# A nanobody against a gammaproteobacterial phosphoglycerate mutase

The binder covers a helix and a neighbouring exposed strand on a phosphoglycerate mutase protein from Gammaproteobacteria. The helix presents an aromatic ring among charged and polar side chains, while the strand is rich in aspartate.

Target sequence: MPESISTVVDLLRHGECEGGAIFRGSLDVALAEHGRARMQAQADTQPDWQHIIASPLRRCRFFADQLAAARGLAIDIDDRLRETHFGRWEGRSVADVWADDASAAQAWFNDPERNGPPGGEPLTDLRSRARAAFNDAVNTHAGRHVLLVTHGGLMRALLADLLDMPGAAMHRIEVPYACLTRLRVVRDGRRHSTQLVAHNIDFGAAHACSA

Starting nanobody (VHH): EVQLVESGGGVVQPGGSLRLSCAASGFTDGNNDMYWYRQAAGIERELIASIYDNGDTDYVDSVKGRFTISRDNSENTMYLQMNSLRAEDTGLYYCARKEYIGDPQYGYIRRYIMYWGQGTLVTVSS

A model of the two together, with the target as the first chain:
Amino acid sequence: MPESISTVVDLLRHGECEGGAIFRGSLDVALAEHGRARMQAQADTQPDWQHIIASPLRRCRFFADQLAAARGLAIDIDDRLRETHFGRWEGRSVADVWADDASAAQAWFNDPERNGPPGGEPLTDLRSRARAAFNDAVNTHAGRHVLLVTHGGLMRALLADLLDMPGAAMHRIEVPYACLTRLRVVRDGRRHSTQLVAHNIDFGAAHACSA
Amino acid sequence: EVQLVESGGGVVQPGGSLRLSCAASGFTDGNNDMYWYRQAAGIERELIASIYDNGDTDYVDSVKGRFTISRDNSENTMYLQMNSLRAEDTGLYYCARKEYIGDPQYGYIRRYIMYWGQGTLVTVSS
């Protein structure tokens, strides 16, 4: 019988950043030390990654470069793994946006298919580039275990899309800082079967800060 | 042939200063991200400072305000100015640099590997 090929893709959200709970988007905000430490704690439980692909934003790249260097792995920087562009919300605190731009924030939360962040990236674009990056990683690293270091907005959109959920479901998926999620893609001929193996893997670690 | 050569290490008293240098040669990809790591006895090598191709810098908390990373692109040299040195700063300090080795997905993905220097020893003791 034909052989199936099993590819494991882990998604790691960057840890907590400098500057508190803001909509970061394309702003190249630095990773805080305790955020880096939380990402390291997750990585310490996972010795088997064979390749690392990271967002170009320094809150992801800073950790991913360190990890690749420590393990003697090559690293890929994939521009499609960057966070969604939050438009006019970028740099603003989450609390202030919900207080001052409540109608737009509620519309985005309830119906992101039709209501993106003002001046920001439509969900269709985010979803399309996230899926393309995921598919390329699976195809390039067939039969391997690879790590994608990326962002909360991207992970929410990607997971909802991979599991064939409505777009609004993305906001019902909790992706805390340093969230580690595992997907398995089984290829049998030209068909792919994607399974969520584990989401928000928590091996004794406290929940990431909600901010 | 690519090469990173560190210098400037030595013995210094607590509160003292040192300036480390890392001379890079043989790299063909222009300016890329460079890093300083250190390794204390019995501990894994740890990243302490980064300087990116656009000039932005990052530091771990234990060295912020005391160490400054910089780069002179005309001399292809990176520096680490270390002030207010402490005993816990003792260790072997390594220079590291990314080298572009391909574009496996045209326009989207850039692949790099990390090159290391030989290290330079810094000892902080009275």

All structures and binding outcomes here are computed, and none has been checked by experiment. Numbering runs sequentially along each chain and follows no antibody scheme.

In the starting model, the binder's CDR3 loop lies along the strand, where its Tyr108, Arg110 and Tyr112 make backbone hydrogen bonds with target Asp79, Ile77 and Ile75, respectively. CDR1, CDR2, the base of CDR3 and part of the framework meet the helix, from target Arg58 to Ala69. Each design adds a mutation to the best design so far and is compared with it. Mutations are carried forward only where stated.

## CDR3 and the contacts with target Asp65

With Gly107Tyr in place, the binder is predicted to bind worse. The CDR3 glycine only grazes target Asp79, and the tyrosine finds no stable partner. Glycine may give the loop a flexibility that a larger residue restricts.

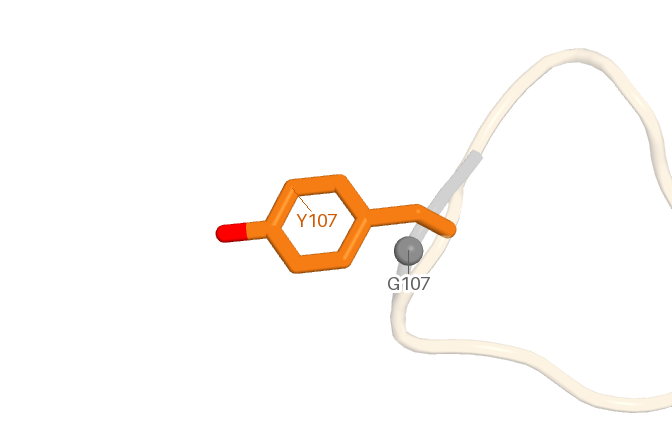
Gly107Tyr, with the old residue in gray and the new in orange; target residues, blue in close-ups, are too distant to appear here. In every panel, a dashed line is a polar contact in that particular model; the text counts only contacts that most of the models share.

If the binder takes on Lys98Tyr, its modelled engagement with the target is greatly impaired. The lysine, though close to the positive target Arg61, rests against target Asp65 and forms a salt bridge with it. With tyrosine, no reliable binding arrangement emerges, plausibly because a bulky neutral ring cannot replace that charge pair.

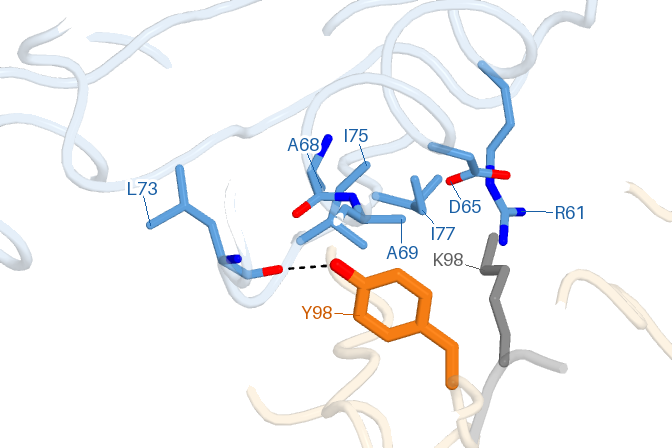
Lys98Tyr among target residues including Arg61, Asp65 and Ile77.

With Tyr35Arg, the predicted complex seems much more loosely bound. The CDR1 tyrosine lies against target Asp65 and hydrogen bonds to it, whereas the arginine variant cannot be placed with confidence. Arginine could pair with aspartate in principle, so the ring's shape or the hydroxyl's position may matter more here than charge.

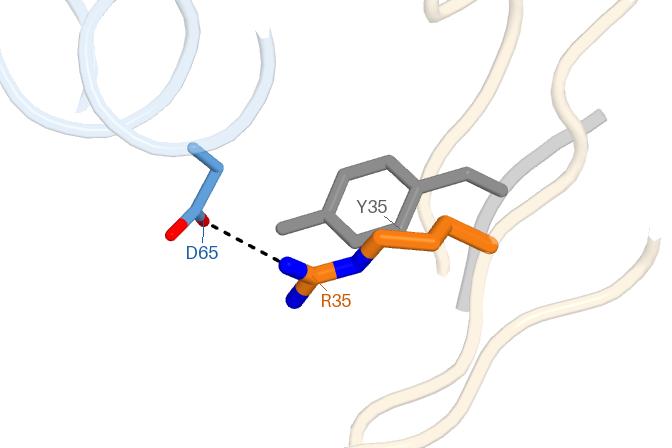
Tyr35Arg beside target Asp65.

## CDR3 along the acidic strand

With Pro104Phe, computed affinity for the target increases, and this becomes the best design so far. The proline just brushes target Asp76, and the phenylalanine makes no lasting contact. Elsewhere, binder Ser50 and Asp58 lose their packing against target Phe62, and binder Asp58 loses its salt bridge to target Arg58. These contacts do not explain the gain, though removing proline may let the loop settle differently.

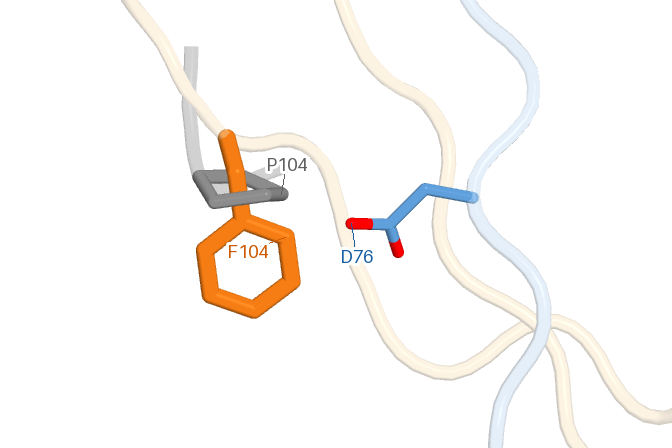
Pro104Phe near target Asp76.

Once Ile109Val is added, the binder is expected to bind better, and the mutation is carried forward with Pro104Phe. Both side chains sit against target Asp76 and Asp78. Valine keeps the beta branching that suits an extended strand and is one carbon smaller, so it may fit this space more easily.

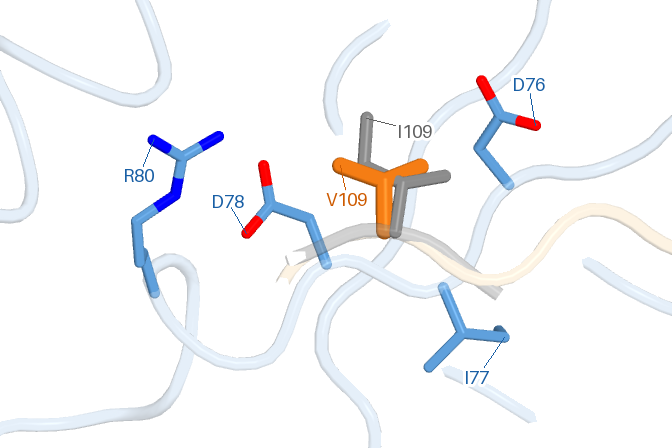
Ile109Val with target Asp76, Ile77, Asp78 and Arg80.

If the binder acquires Tyr108Thr, its predicted engagement is severely weakened. The backbone hydrogen bond to target Asp79 survives, but packing against target Arg80 disappears, probably because threonine is too short. The design also loses a hydrogen bond that the best design so far makes between framework Tyr37 and target Gln66.

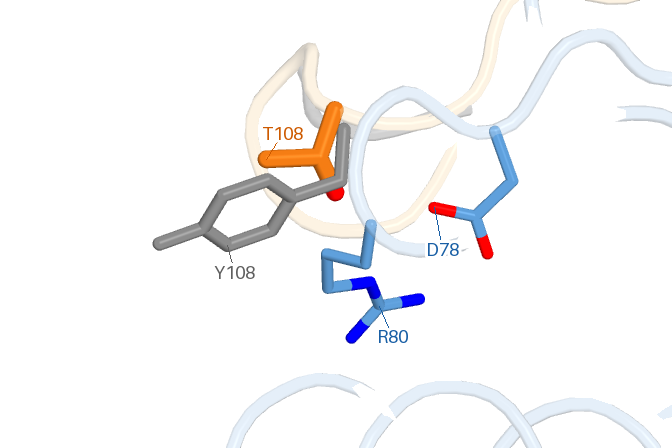
Tyr108Thr beside target Asp78 and Arg80.

## Around the target helix

With Asn31Trp, the modelled complex looks far less tightly bound. The CDR1 asparagine has only a glancing contact with target Arg61, and tryptophan gains no steady hold. Packing shifts across the helix: among other changes, binder Tyr52 trades target Phe62 for Arg61, and binder Tyr37 loses its hydrogen bond. The large ring may disturb how the nanobody sits.

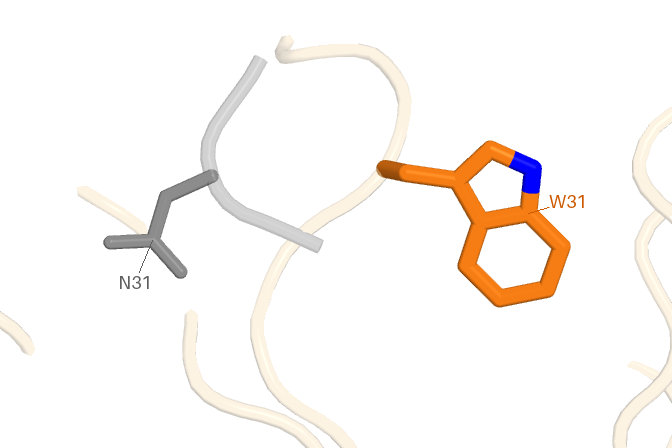
Asn31Trp, with the old binder laid onto the new pose and no target residue near enough to draw.

In the case of Met114Leu, predicted affinity drops sharply. Either residue touches target Ala69. Binder Asp58 regains its contacts with target Arg58 and Phe62, while binder Tyr37 lets go of target Gln66. The local contact does not explain the drop, but branched leucine may fit less well than flexible methionine.

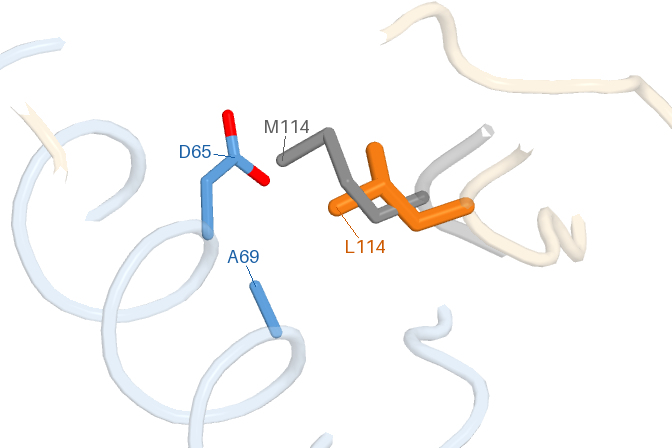
Met114Leu near target Asp65 and Ala69.

With Tyr35His in place, the binder is predicted to bind less well. In the best design so far, this tyrosine leans on target Phe62 and hydrogen bonds to target Asp65. Histidine maintains neither contact, and the bond from binder Tyr37 also goes. The smaller ring probably lacks the reach to serve both partners.

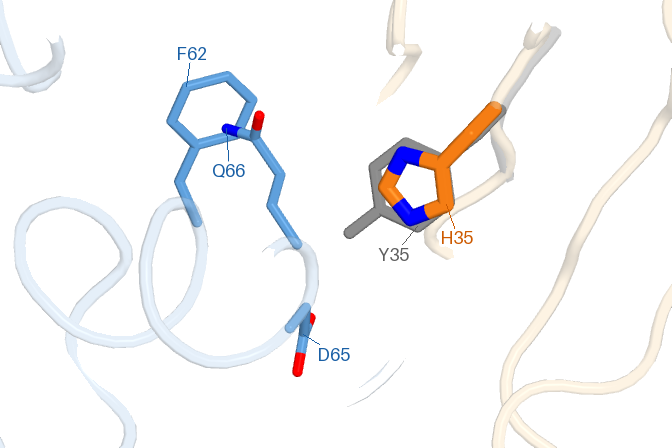
Tyr35His with target Phe62, Asp65 and Gln66.

## The paired strand and the CDR2 rim

If the binder takes on Tyr108Asn, its computed engagement is impaired. Asparagine still lies against target Arg80, but the backbone bond to target Asp79 is lost, as is the bond from binder Tyr37. Threonine and asparagine each keep a different part of tyrosine's role, which suggests that the ring helps support both.

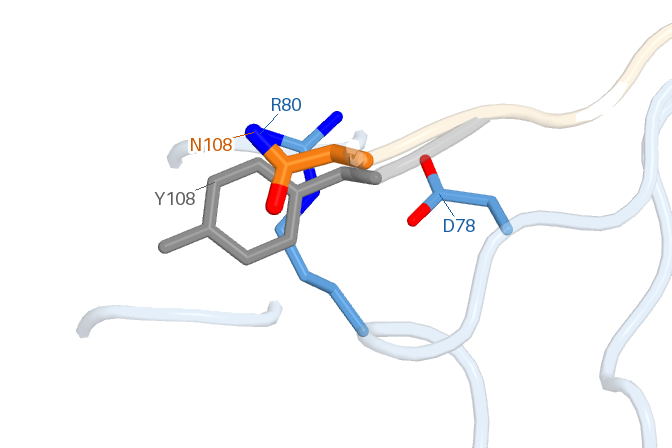
Tyr108Asn beside target Asp78 and Arg80.

With Val109Asp, the complex is predicted to be much more loosely bound. Valine nestles against target Asp76 and Asp78, while the aspartate variant has no dependable pose. Repulsion from placing a negative charge beside those acids is a likely cause.

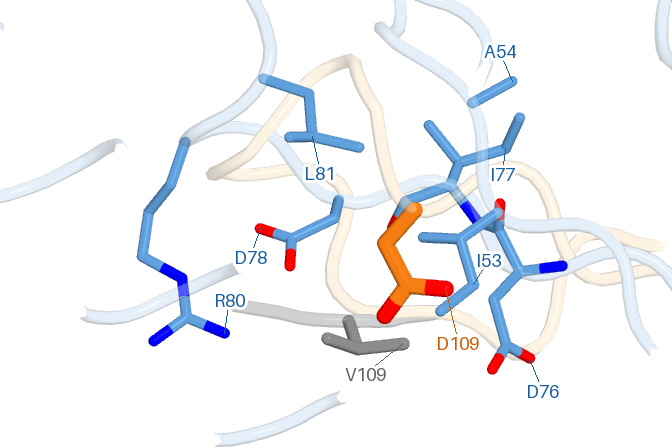
Val109Asp laid onto the earlier design's pose, with target residues including Asp76, Asp78 and Arg80.

Following Arg110Asn, expected affinity falls steeply. The arginine combines a backbone bond to target Ile77 with a salt bridge to target Asp79, and without it the binder's placement is uncertain. Short, neutral asparagine cannot supply the charge pairing that may keep the strands aligned.

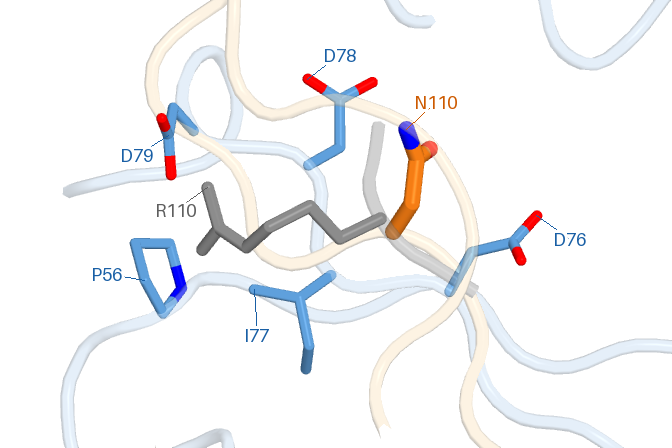
Arg110Asn laid onto the earlier design's pose, near target Pro56 and Asp76 through Asp79.

Carrying Asn54His, the binder is predicted to bind far worse. The CDR2 asparagine only skims target Arg58, and histidine has no consistent contact. Binder Tyr37 again loses its bond to target Gln66, but the contacts at the mutated site do not account for so large an effect.

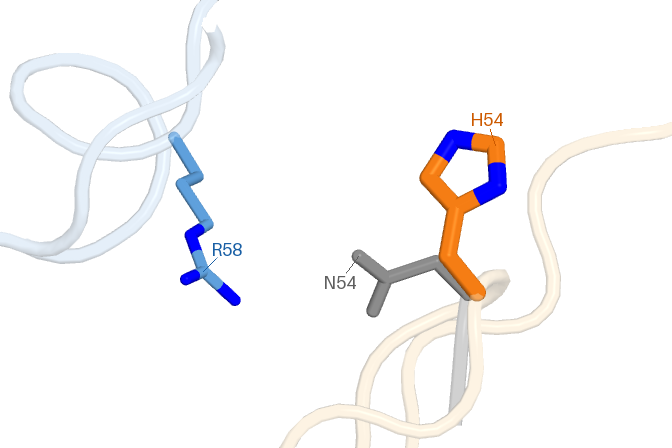
Asn54His near target Arg58.

If the binder adopts Tyr112Pro, its modelled engagement is greatly reduced. The tyrosine covers target Ile77 and bonds through its backbone to target Ile75, whereas the proline variant yields no trustworthy arrangement. Proline lacks an amide hydrogen and constrains the backbone, so it probably disrupts strand pairing as well as removing the aromatic ring.

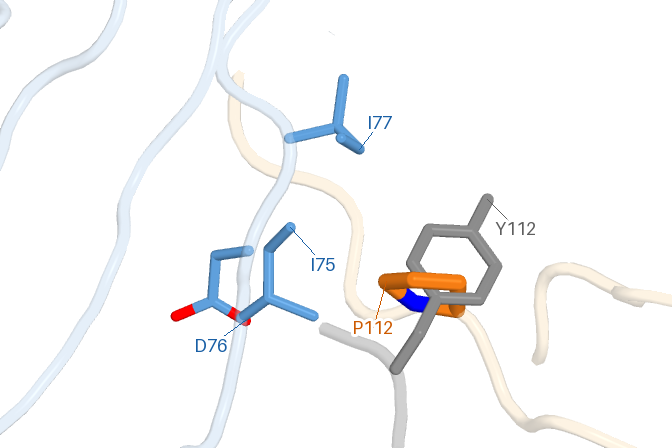
Tyr112Pro alongside target Ile75, Asp76 and Ile77.

With Tyr112Asp, the computed complex also seems far looser, and its geometry is unresolved. Aspartate can in principle make the backbone bond to target Ile75, so proline's backbone is unlikely to be the whole explanation. Both mutations remove the ring from target Ile77, pointing to a need for hydrophobic cover there.

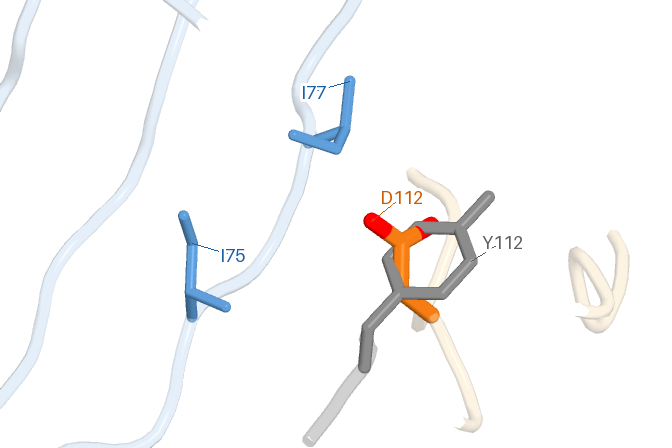
Tyr112Asp beside target Ile75 and Ile77.

## Charged patches on the helix and strand

In the event of Lys98Asn, predicted affinity decreases greatly. Asparagine hydrogen bonds to target Asp65 but gives up lysine's salt bridge and packing. Other contacts shift too: binder Asp58 gains packing against target Phe62, while binder Asp56 loses its packing against target Arg58 and binder Tyr37 loses its bond. Together with the tyrosine variant, this suggests that a long, positive side chain matters here.

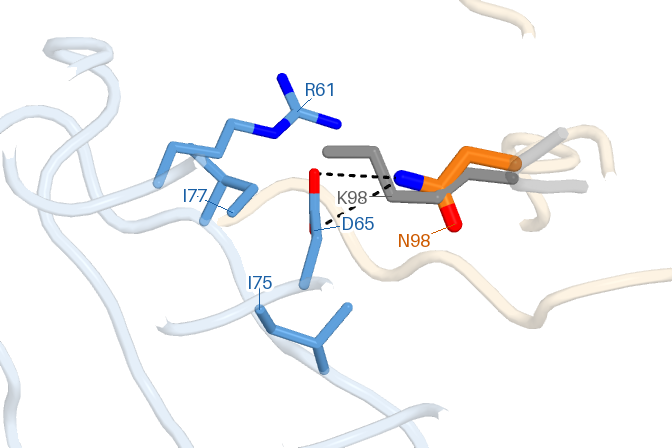
Lys98Asn with target Arg61, Asp65, Ile75 and Ile77.

With Val109Leu in place, the binder is expected to bind much worse. Like valine, leucine contacts target Asp76 and Asp78. Binder Tyr35 gains packing against target Asp65, and binder Tyr37 loses its bond. Valine, isoleucine and leucine share the same partners, so the preference probably reflects shape, with a compact, beta-branched residue fitting best.

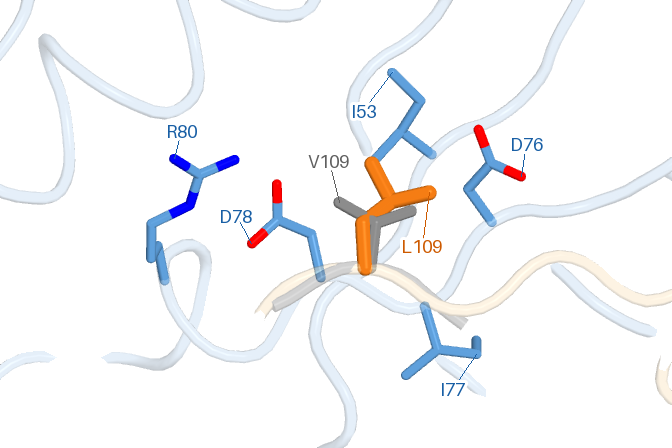
Val109Leu among target Ile53, Asp76, Ile77, Asp78 and Arg80.

If the binder takes on Asp58Ser, its predicted engagement is strongly impaired. In the best design so far, this aspartate only grazes target Phe62, and serine lightly touches target Arg58 and Phe62. Binder Tyr52 comes away from target Arg58, and binder Tyr37 loses its bond, although binder Asp33 no longer crowds the like-charged target Asp65. The lost negative charge may have complemented the helix's arginines even without a direct salt bridge.

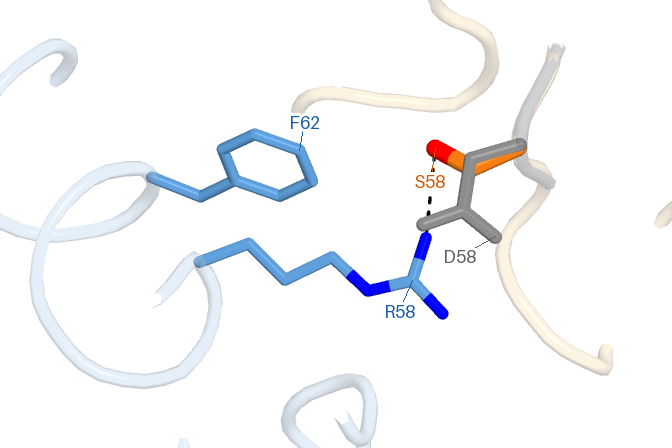
Asp58Ser near target Arg58 and Phe62, with the old binder laid onto the new pose.

## The whole interface

The best design overall carries Pro104Phe and Ile109Val. It is predicted to bind far better than the starting nanobody, and its interface is modelled with confidence.

Final sequence: EVQLVESGGGVVQPGGSLRLSCAASGFTDGNNDMYWYRQAAGIERELIASIYDNGDTDYVDSVKGRFTISRDNSENTMYLQMNSLRAEDTGLYYCARKEYIGDFQYGYVRRYIMYWGQGTLVTVSS

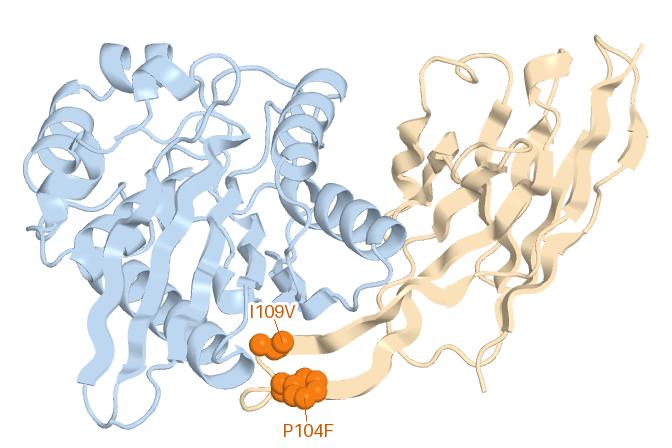
The final complex, with the target in pale blue, the binder in pale orange and binder Phe104 and Val109 as orange spheres.

Along the target strand, the predictions favor an extended CDR3 that pairs backbone to backbone. Binder Tyr108 supplies a ring against target Arg80, compact Val109 fits against target Asp76 and Asp78, positive Arg110 meets target Asp79, and aromatic Tyr112 covers target Ile77. Phenylalanine is preferred to proline at binder position 104, for reasons the contacts leave open.

On the helix, they favor binder Lys98 and Tyr35 converging on target Asp65, with methionine at binder position 114 against target Ala69. The hydrogen bond from binder Tyr37 to target Gln66 disappears in many poorer designs and may signal a well-seated binder, although no mutation tests it directly.

The predictions argue against aspartate at binder positions 109 and 112, proline at 112, and removing the charges at 58, 98 or 110. They also disfavor leucine at binder positions 109 and 114, conservative as it looks, and aromatic rings at 31, 54 and 107, where the added bulk finds no steady partner on the target.